Researcher: The most distinctive feature of this site is a proline on a target helix, with the binder's helices gathered round it. The target is UPF0102 protein BJG00_003310 from an unclassified Limnothrix, and the binder is a 69-residue helical miniprotein.
Target sequence: MTPRSQGSDRRSTAAQLGELGEAFVAAWLIQEGWTIEARRWRCRAGELDLVARSGQELAFVEVKTRSPGNWDRNGALAITPAKQLKLLRAAELFLIQHPQWAHLARRFDVALVGRSARGAVTRPVAEWTDRSNPQLNLKLPHELPHELTNEFITLGEPMQFQGQALVLWDYWPGAIEFDG
Starting binder, our first reference: MSRRRSPDGRPTADDLFDGYIRLARRGKTDSEIALWQMRQMSEAGYSDEEAFDILDQLEAKFDALEAAQ

The predicted pose of the binder on its target:
Amino acid sequence: MTPRSQGSDRRSTAAQLGELGEAFVAAWLIQEGWTIEARRWRCRAGELDLVARSGQELAFVEVKTRSPGNWDRNGALAITPAKQLKLLRAAELFLIQHPQWAHLARRFDVALVGRSARGAVTRPVAEWTDRSNPQLNLKLPHELPHELTNEFITLGEPMQFQGQALVLWDYWPGAIEFDG
Amino acid sequence: MSRRRSPDGRPTADDLFDGYIRLARRGKTDSEIALWQMRQMSEAGYSDEEAFDILDQLEAKFDALEAAQ
């Protein structure tokens, strides 16, 4: 059975887009060699979108997903102080429940995902990135010689993912720092 | 003058949100403000559960501010 009916979902359109963006970033992280340890992990302090592990690092990843309309309105990438504290507390609670990872170097990452409007005229995304930091470069796939599949997510390139055209615009490793 | 303190004199979410506005205007980063807010709650003796409630209220204030933009 191949489930494809996301059009009859009981969630709001915004919630569906957010979940799709999280899944897209998770797929990209796996491609980049990370293990996804949790998705949408909830606790009293809040919710962690993704928790990923690679080597001696544990990344708590906040995923910002935007539609084309929000692109044109310069959607804010800022994470408020209260949200940052909720992320910090949720990460602490996560590690209390997963002490085997308490020794890992934790970091808080931010990912920006876009969705192309179906049937709409596409605009260049250059204006969209003037608030983004292109210096937060991400490892690109080694090669794309013979196919563009869901296995190869390239930063800045639109692709079909679960029936939607998505793009991973930016990824900021360690975007949130709590210690100087 | 600050709007009001809670009945026990500890800073409310309103107080901490006003502090965010003032510190942001002075050029503090969101991370610096987050640490300041955490210190205020810790020094006031808020329990973890009370601090979580304050954080929920602060998040709602930011959401309302964004929606009014």
What surrounds that proline?

Modeller: It is P81. Binder residues Y20, D30, I33 and A34 lie against it, with F62 alongside. Next to it, target L85 meets the binder's A34, M38 and L55. Further out, target R44 and K86 face acidic binder residues on helix 3. Everything here, structures and outcomes alike, is a structure model's prediction; no experiment has checked it.

Researcher: Start with D30N plus L35Q, both on helix 2. D30 rests on target P81, and L35 only grazes target F178. State whether the pair is favourable or unfavourable for binding.

Modeller: Favourable, by prediction, so N30 and Q35 enter the reference. The N30 side chain now hydrogen-bonds to the backbone of target I79, and N30 also bonds with target D130 and S132 while keeping P81. Q35 makes only light contact around target E177 to G180. Polar side chains may suit this edge, but the pair doesn't show which change matters.

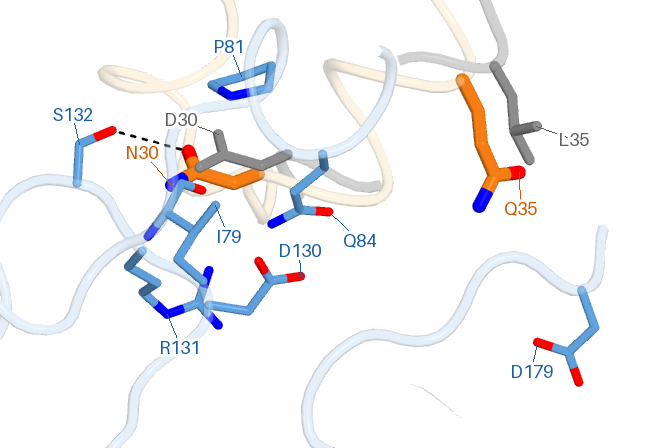
D30N and L35Q near target I79, P81, Q84, D130, R131, S132 and D179, with old side chains gray, new ones orange and target residues blue. In every panel, a dashed line is a polar contact in that particular model; some don't hold up in repeat predictions, and the text doesn't count them.

Researcher: Next, A34R with L55Y. A34 on helix 2 sits against target P81 and L85; L55 on helix 3 covers target L85 and K86. Does predicted binding get better or worse?

Modeller: Much worse, most likely, so the reference stands. The model can't place either new side chain reliably, so there are no contacts to interpret. My inference is that a long, charged arginine is too big for alanine's place, though L55Y could share the blame.

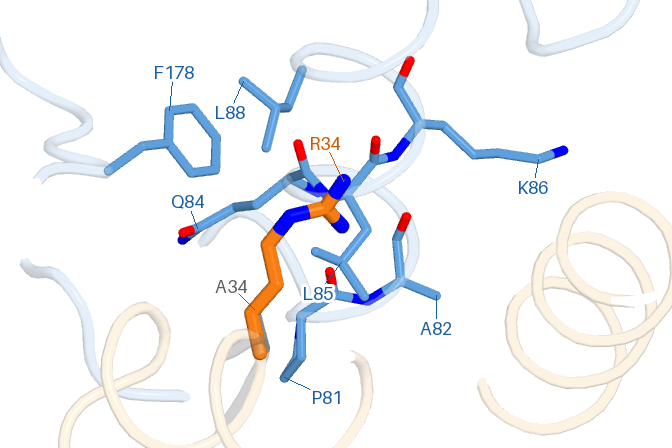
A34R laid onto the earlier design's pose, with target P81, A82, Q84, L85, K86, L88 and F178.

Researcher: F52W on helix 3, alone. F52 lies across target R44, A45 and R89. Should this mutant be considered a downgrade from the reference?

Modeller: Yes, a large predicted downgrade; F52 stays. W52 still touches R44 and A45 but loses R89. Around it, the binder's E49, D53 and D56 all lose their salt bridges with target R44. The bulkier tryptophan probably disturbs its acidic neighbours.

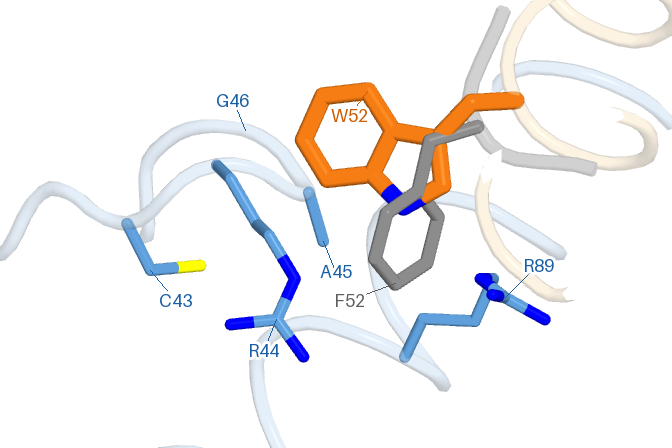
F52W beside target C43, R44, A45, G46 and R89.

Researcher: D56E plus F62Y, both on helix 3. D56 forms salt bridges with target R44 and K86, while F62 covers target T80, P81 and A82. Favourable or unfavourable?

Modeller: Unfavourable, by prediction, and neither change is kept. E56 has the same charge on a longer side chain, yet it loses both salt bridges. Y62 keeps all three of its neighbours. The lost charge pairs are a plausible cause, but the tyrosine's added hydroxyl can't be ruled out.

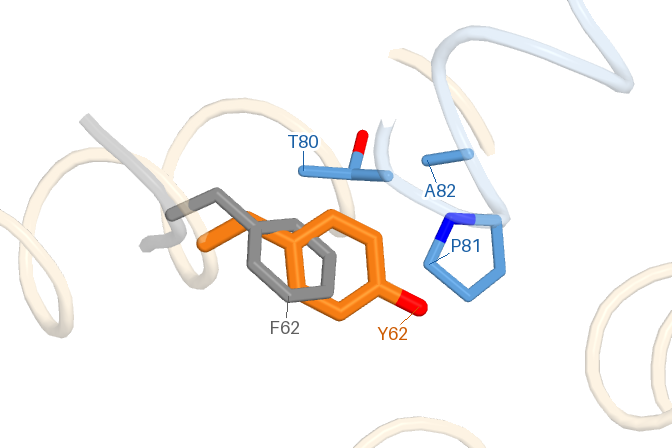
F62Y beside target T80, P81 and A82.

Researcher: Now Q37F on helix 2. Q37 has only slight contact with target P81, A82 and L85. Is binding to the target better or worse with this mutant?

Modeller: Better, most likely, and F37 joins N30 and Q35 in the reference. F37 lies firmly against P81 and A82, and the backbone of binder S31 gains a hydrogen bond to target Q84. A34 loses its contact with L85. As this is a single change, the gain belongs to it: a greasy aromatic ring probably suits the proline better than a polar amide.

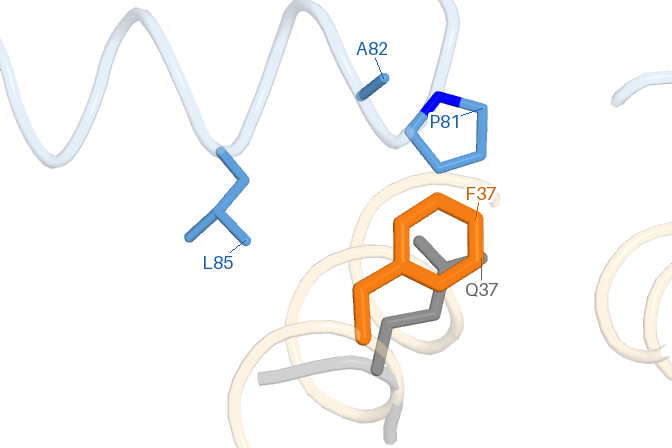
Q37F beside target P81, A82 and L85.

Researcher: F52Y together with D56L. F52 still covers target R44, A45 and R89, and D56 now has a salt bridge with target K86. Is this mutant a downgrade?

Modeller: Yes, a predicted downgrade, so both residues stay as they were. Y52 touches R44, A45 and K86 but not R89. L56 has little contact with K86 and no charge to pair with it, which is a likely part of the loss. E49's salt bridge with R44 goes too, while D48's backbone gains a hydrogen bond to R89. The two changes can't be separated.

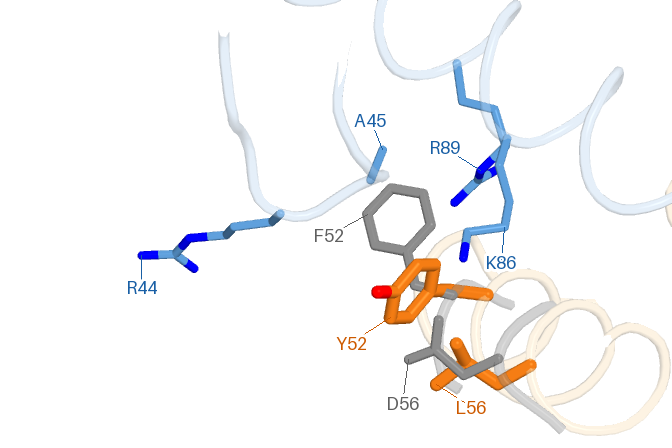
F52Y and D56L beside target R44, A45, K86 and R89.

Researcher: A24V with A34K. A24, on helix 1, has no lasting contact with the target; A34 rests on target P81. Favourable or unfavourable?

Modeller: Strongly unfavourable in the prediction; the reference is unchanged. Neither new side chain is placed with confidence. As with arginine, a long charged lysine probably doesn't fit at 34, though A24V came along with it.

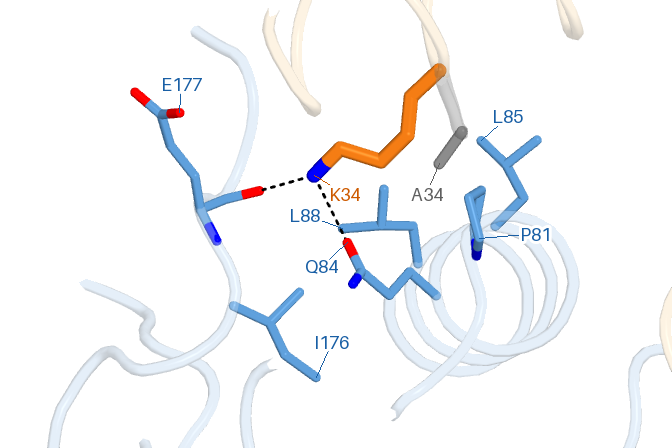
A34K with target P81, Q84, L85, L88, I176 and E177.

Researcher: M38E on helix 2, alone. M38 sits against target L85. Better or worse?

Modeller: Most likely neither, so M38 is kept. E38 stays against L85 and adds a salt bridge with target R89, but the S31 backbone loses its hydrogen bond to Q84. The new charge pair may simply offset what is lost.

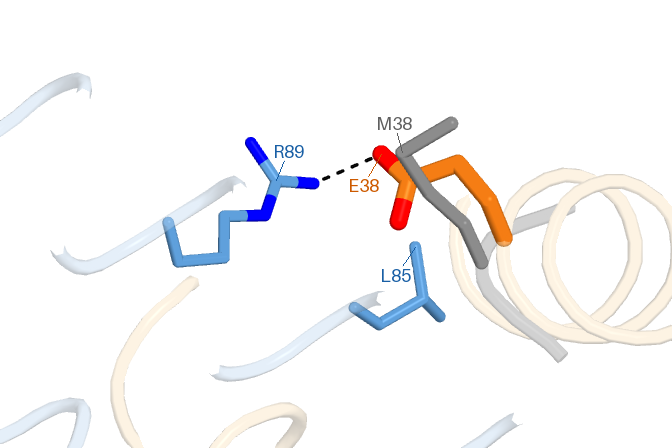
M38E beside target L85 and R89.

Researcher: N30D, which restores the starting residue. N30 bonds to target I79, D130 and S132, and touches P81 and R131. Is that a downgrade?

Modeller: No, essentially a lateral move by prediction; the reference keeps N30. D30 holds on to P81 alone, and S31 loses its hydrogen bonds to target Q84. So many polar contacts vanish at no clear cost that they probably count for little here. It also cautions against crediting D30N for the earlier gain.

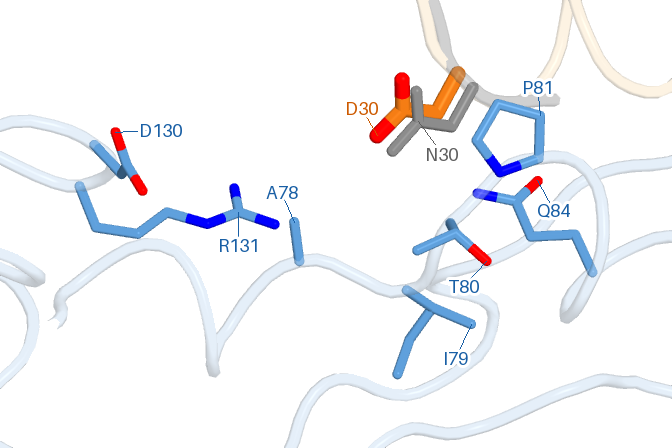
N30D with target A78, I79, T80, P81, Q84, D130 and R131.

Researcher: E59S plus F62Y on helix 3. E59 lies along target K83 and K86, with a salt bridge to K86; F62 covers T80, P81 and A82. Favourable or unfavourable?

Modeller: Unfavourable, by prediction, and both are dropped. S59 is short and uncharged, leaving only faint contact with A82 and K86. Y62 keeps T80 but loses P81 and A82, and S31 again loses its bonds to Q84. Losing the negative charge beside two lysines probably hurts, but the pair doesn't isolate it.

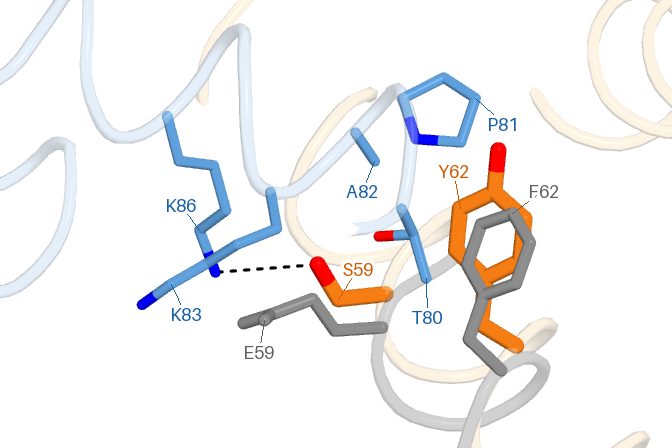
F62Y and E59S beside target T80, P81, A82, K83 and K86.

Researcher: I33L on helix 2, a very conservative change. I33 rests on target P81. Better or worse?

Modeller: Much worse, most likely, so I33 stays. The contacts don't explain the size of the drop. L33 still meets P81, binder L58 gains A82, and E59 gains a salt bridge with K83. Against that, D48 loses its salt bridge with R89 and S31 its backbone bond to Q84.

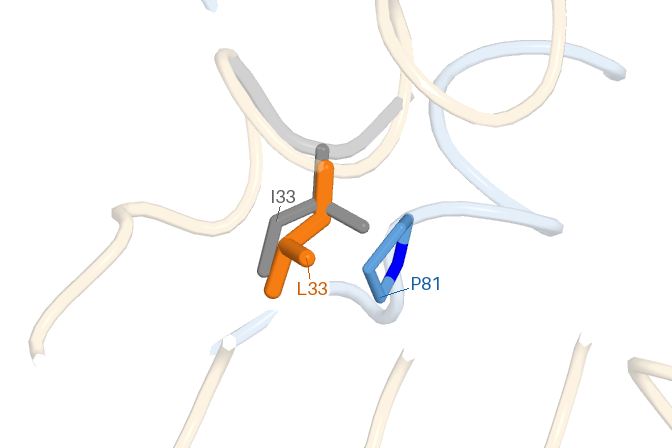
I33L beside target P81.

Researcher: R4S with F52L. R4 is in a loop with no steady target contact; F52 covers target R44, A45 and R89. A downgrade from the reference?

Modeller: No, a predicted upgrade, and both changes are carried forward. S4 still has no steady contact. L52 keeps all three of phenylalanine's neighbours, while A34 regains L85 and E59 reaches A82. A smaller greasy side chain seems to suit this spot, though R4S isn't separately tested.

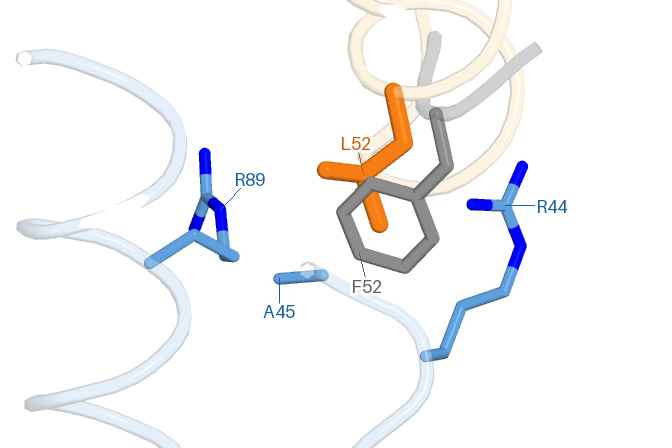
F52L beside target R44, A45 and R89.

Researcher: M38R plus L52Y. M38 sits on target L85, and L52 on R44, A45 and R89. Favourable or unfavourable?

Modeller: Strongly unfavourable in the prediction; neither is kept. R38 leaves L85, hydrogen-bonding instead to the backbone of target E177 and touching F178. Y52 keeps its three neighbours, but N30 and A34 both come away from P81. Swapping a greasy contact for a charged side chain is a likely cause, with L52Y's share unknown.

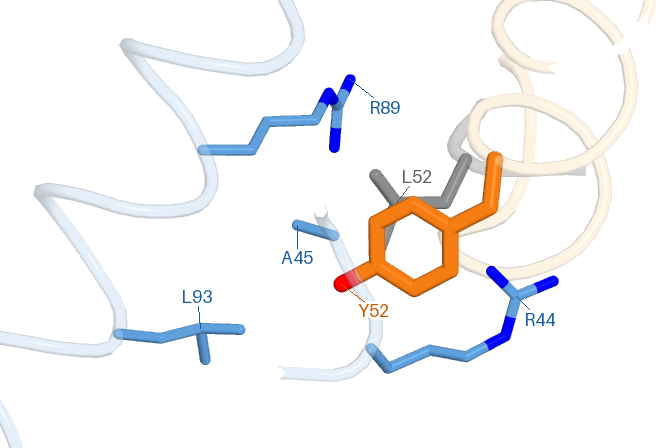
L52Y beside target R44, A45, R89 and L93.

Researcher: A34F with E59Q. A34 touches target P81 and L85; E59 touches A82, K83 and K86, with a salt bridge to K86. Better or worse?

Modeller: Much worse, most likely, so the reference holds. Neither new side chain has a dependable position. Phenylalanine is greasy but far larger than alanine, so size is the likelier problem at 34, though E59Q also removes a charge.

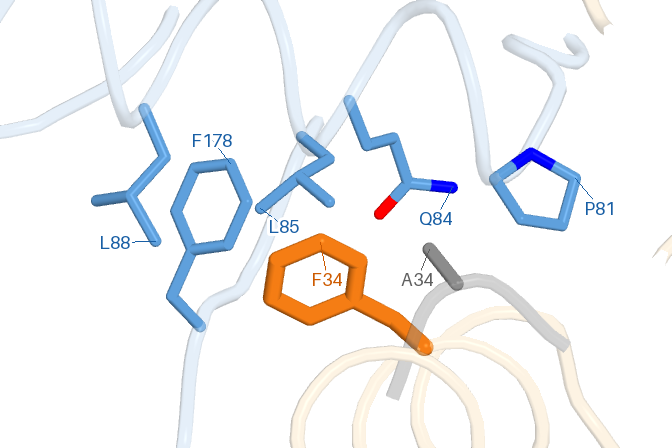
A34F with target P81, Q84, L85, L88 and F178.

Researcher: E59R, alone, from the same starting contacts at E59. Is it a downgrade?

Modeller: Yes, a large one by prediction, and E59 stays. R59 still touches K86, but the salt bridge and the contacts with A82 and K83 are gone. Putting a positive charge beside two lysines probably causes repulsion.

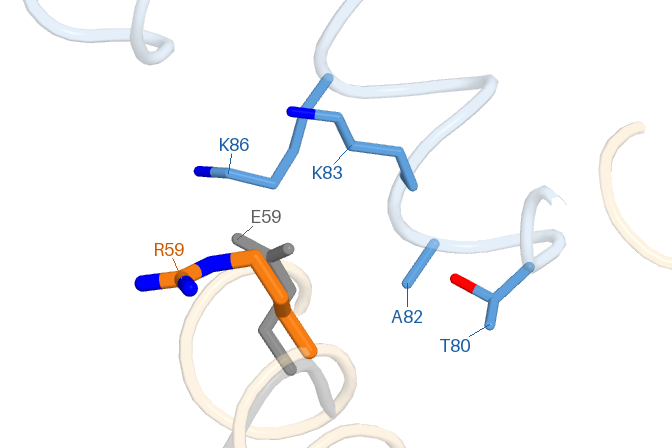
E59R beside target T80, A82, K83 and K86.

Researcher: Which design is the overall best, then?

Modeller: The reference carrying R4S, D30N, L35Q, Q37F and F52L. It is predicted to be far better than the start, with a confidently modelled interface.
Final binder: MSRSRSPDGRPTADDLFDGYIRLARRGKTNSEIAQWFMRQMSEAGYSDEEALDILDQLEAKFDALEAAQ

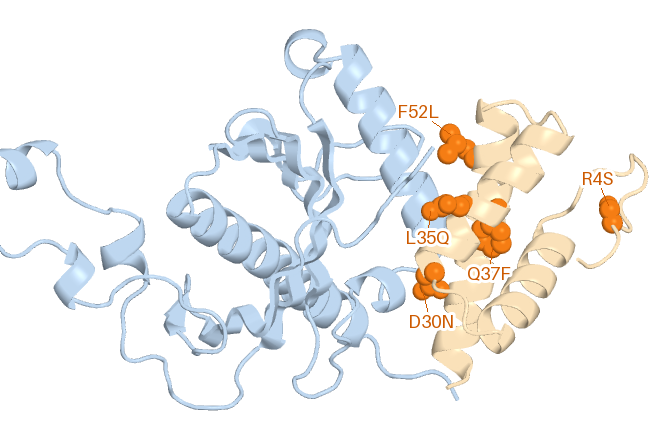
The whole final complex, with the target pale blue, the binder pale orange and the changed side chains as orange spheres.

Researcher: What does this target want from a binder?

Modeller: The predictions favour a greasy core on P81 and L85. Position 37 wants an aromatic ring, the clearest single gain. Position 33 wants isoleucine, for reasons the contacts don't show. Position 34 appears to need something small: arginine, lysine and phenylalanine all fared far worse, though each came with another change. Position 38 accepts methionine or glutamate, while arginine looks risky.

On helix 3, position 52 favours leucine over phenylalanine, with R4S as a caveat. Tryptophan is clearly poor there, and tyrosine did badly in both of its pairs. Keep F62, since tyrosine fell short twice, again in pairs. Around target R44, K83 and K86, keep acids: E59 above all, where arginine alone was very costly, and probably D56, where even glutamate came out worse alongside F62Y. Position 30 takes asparagine or aspartate about equally, so extra hydrogen bonds there are no guarantee of a better design.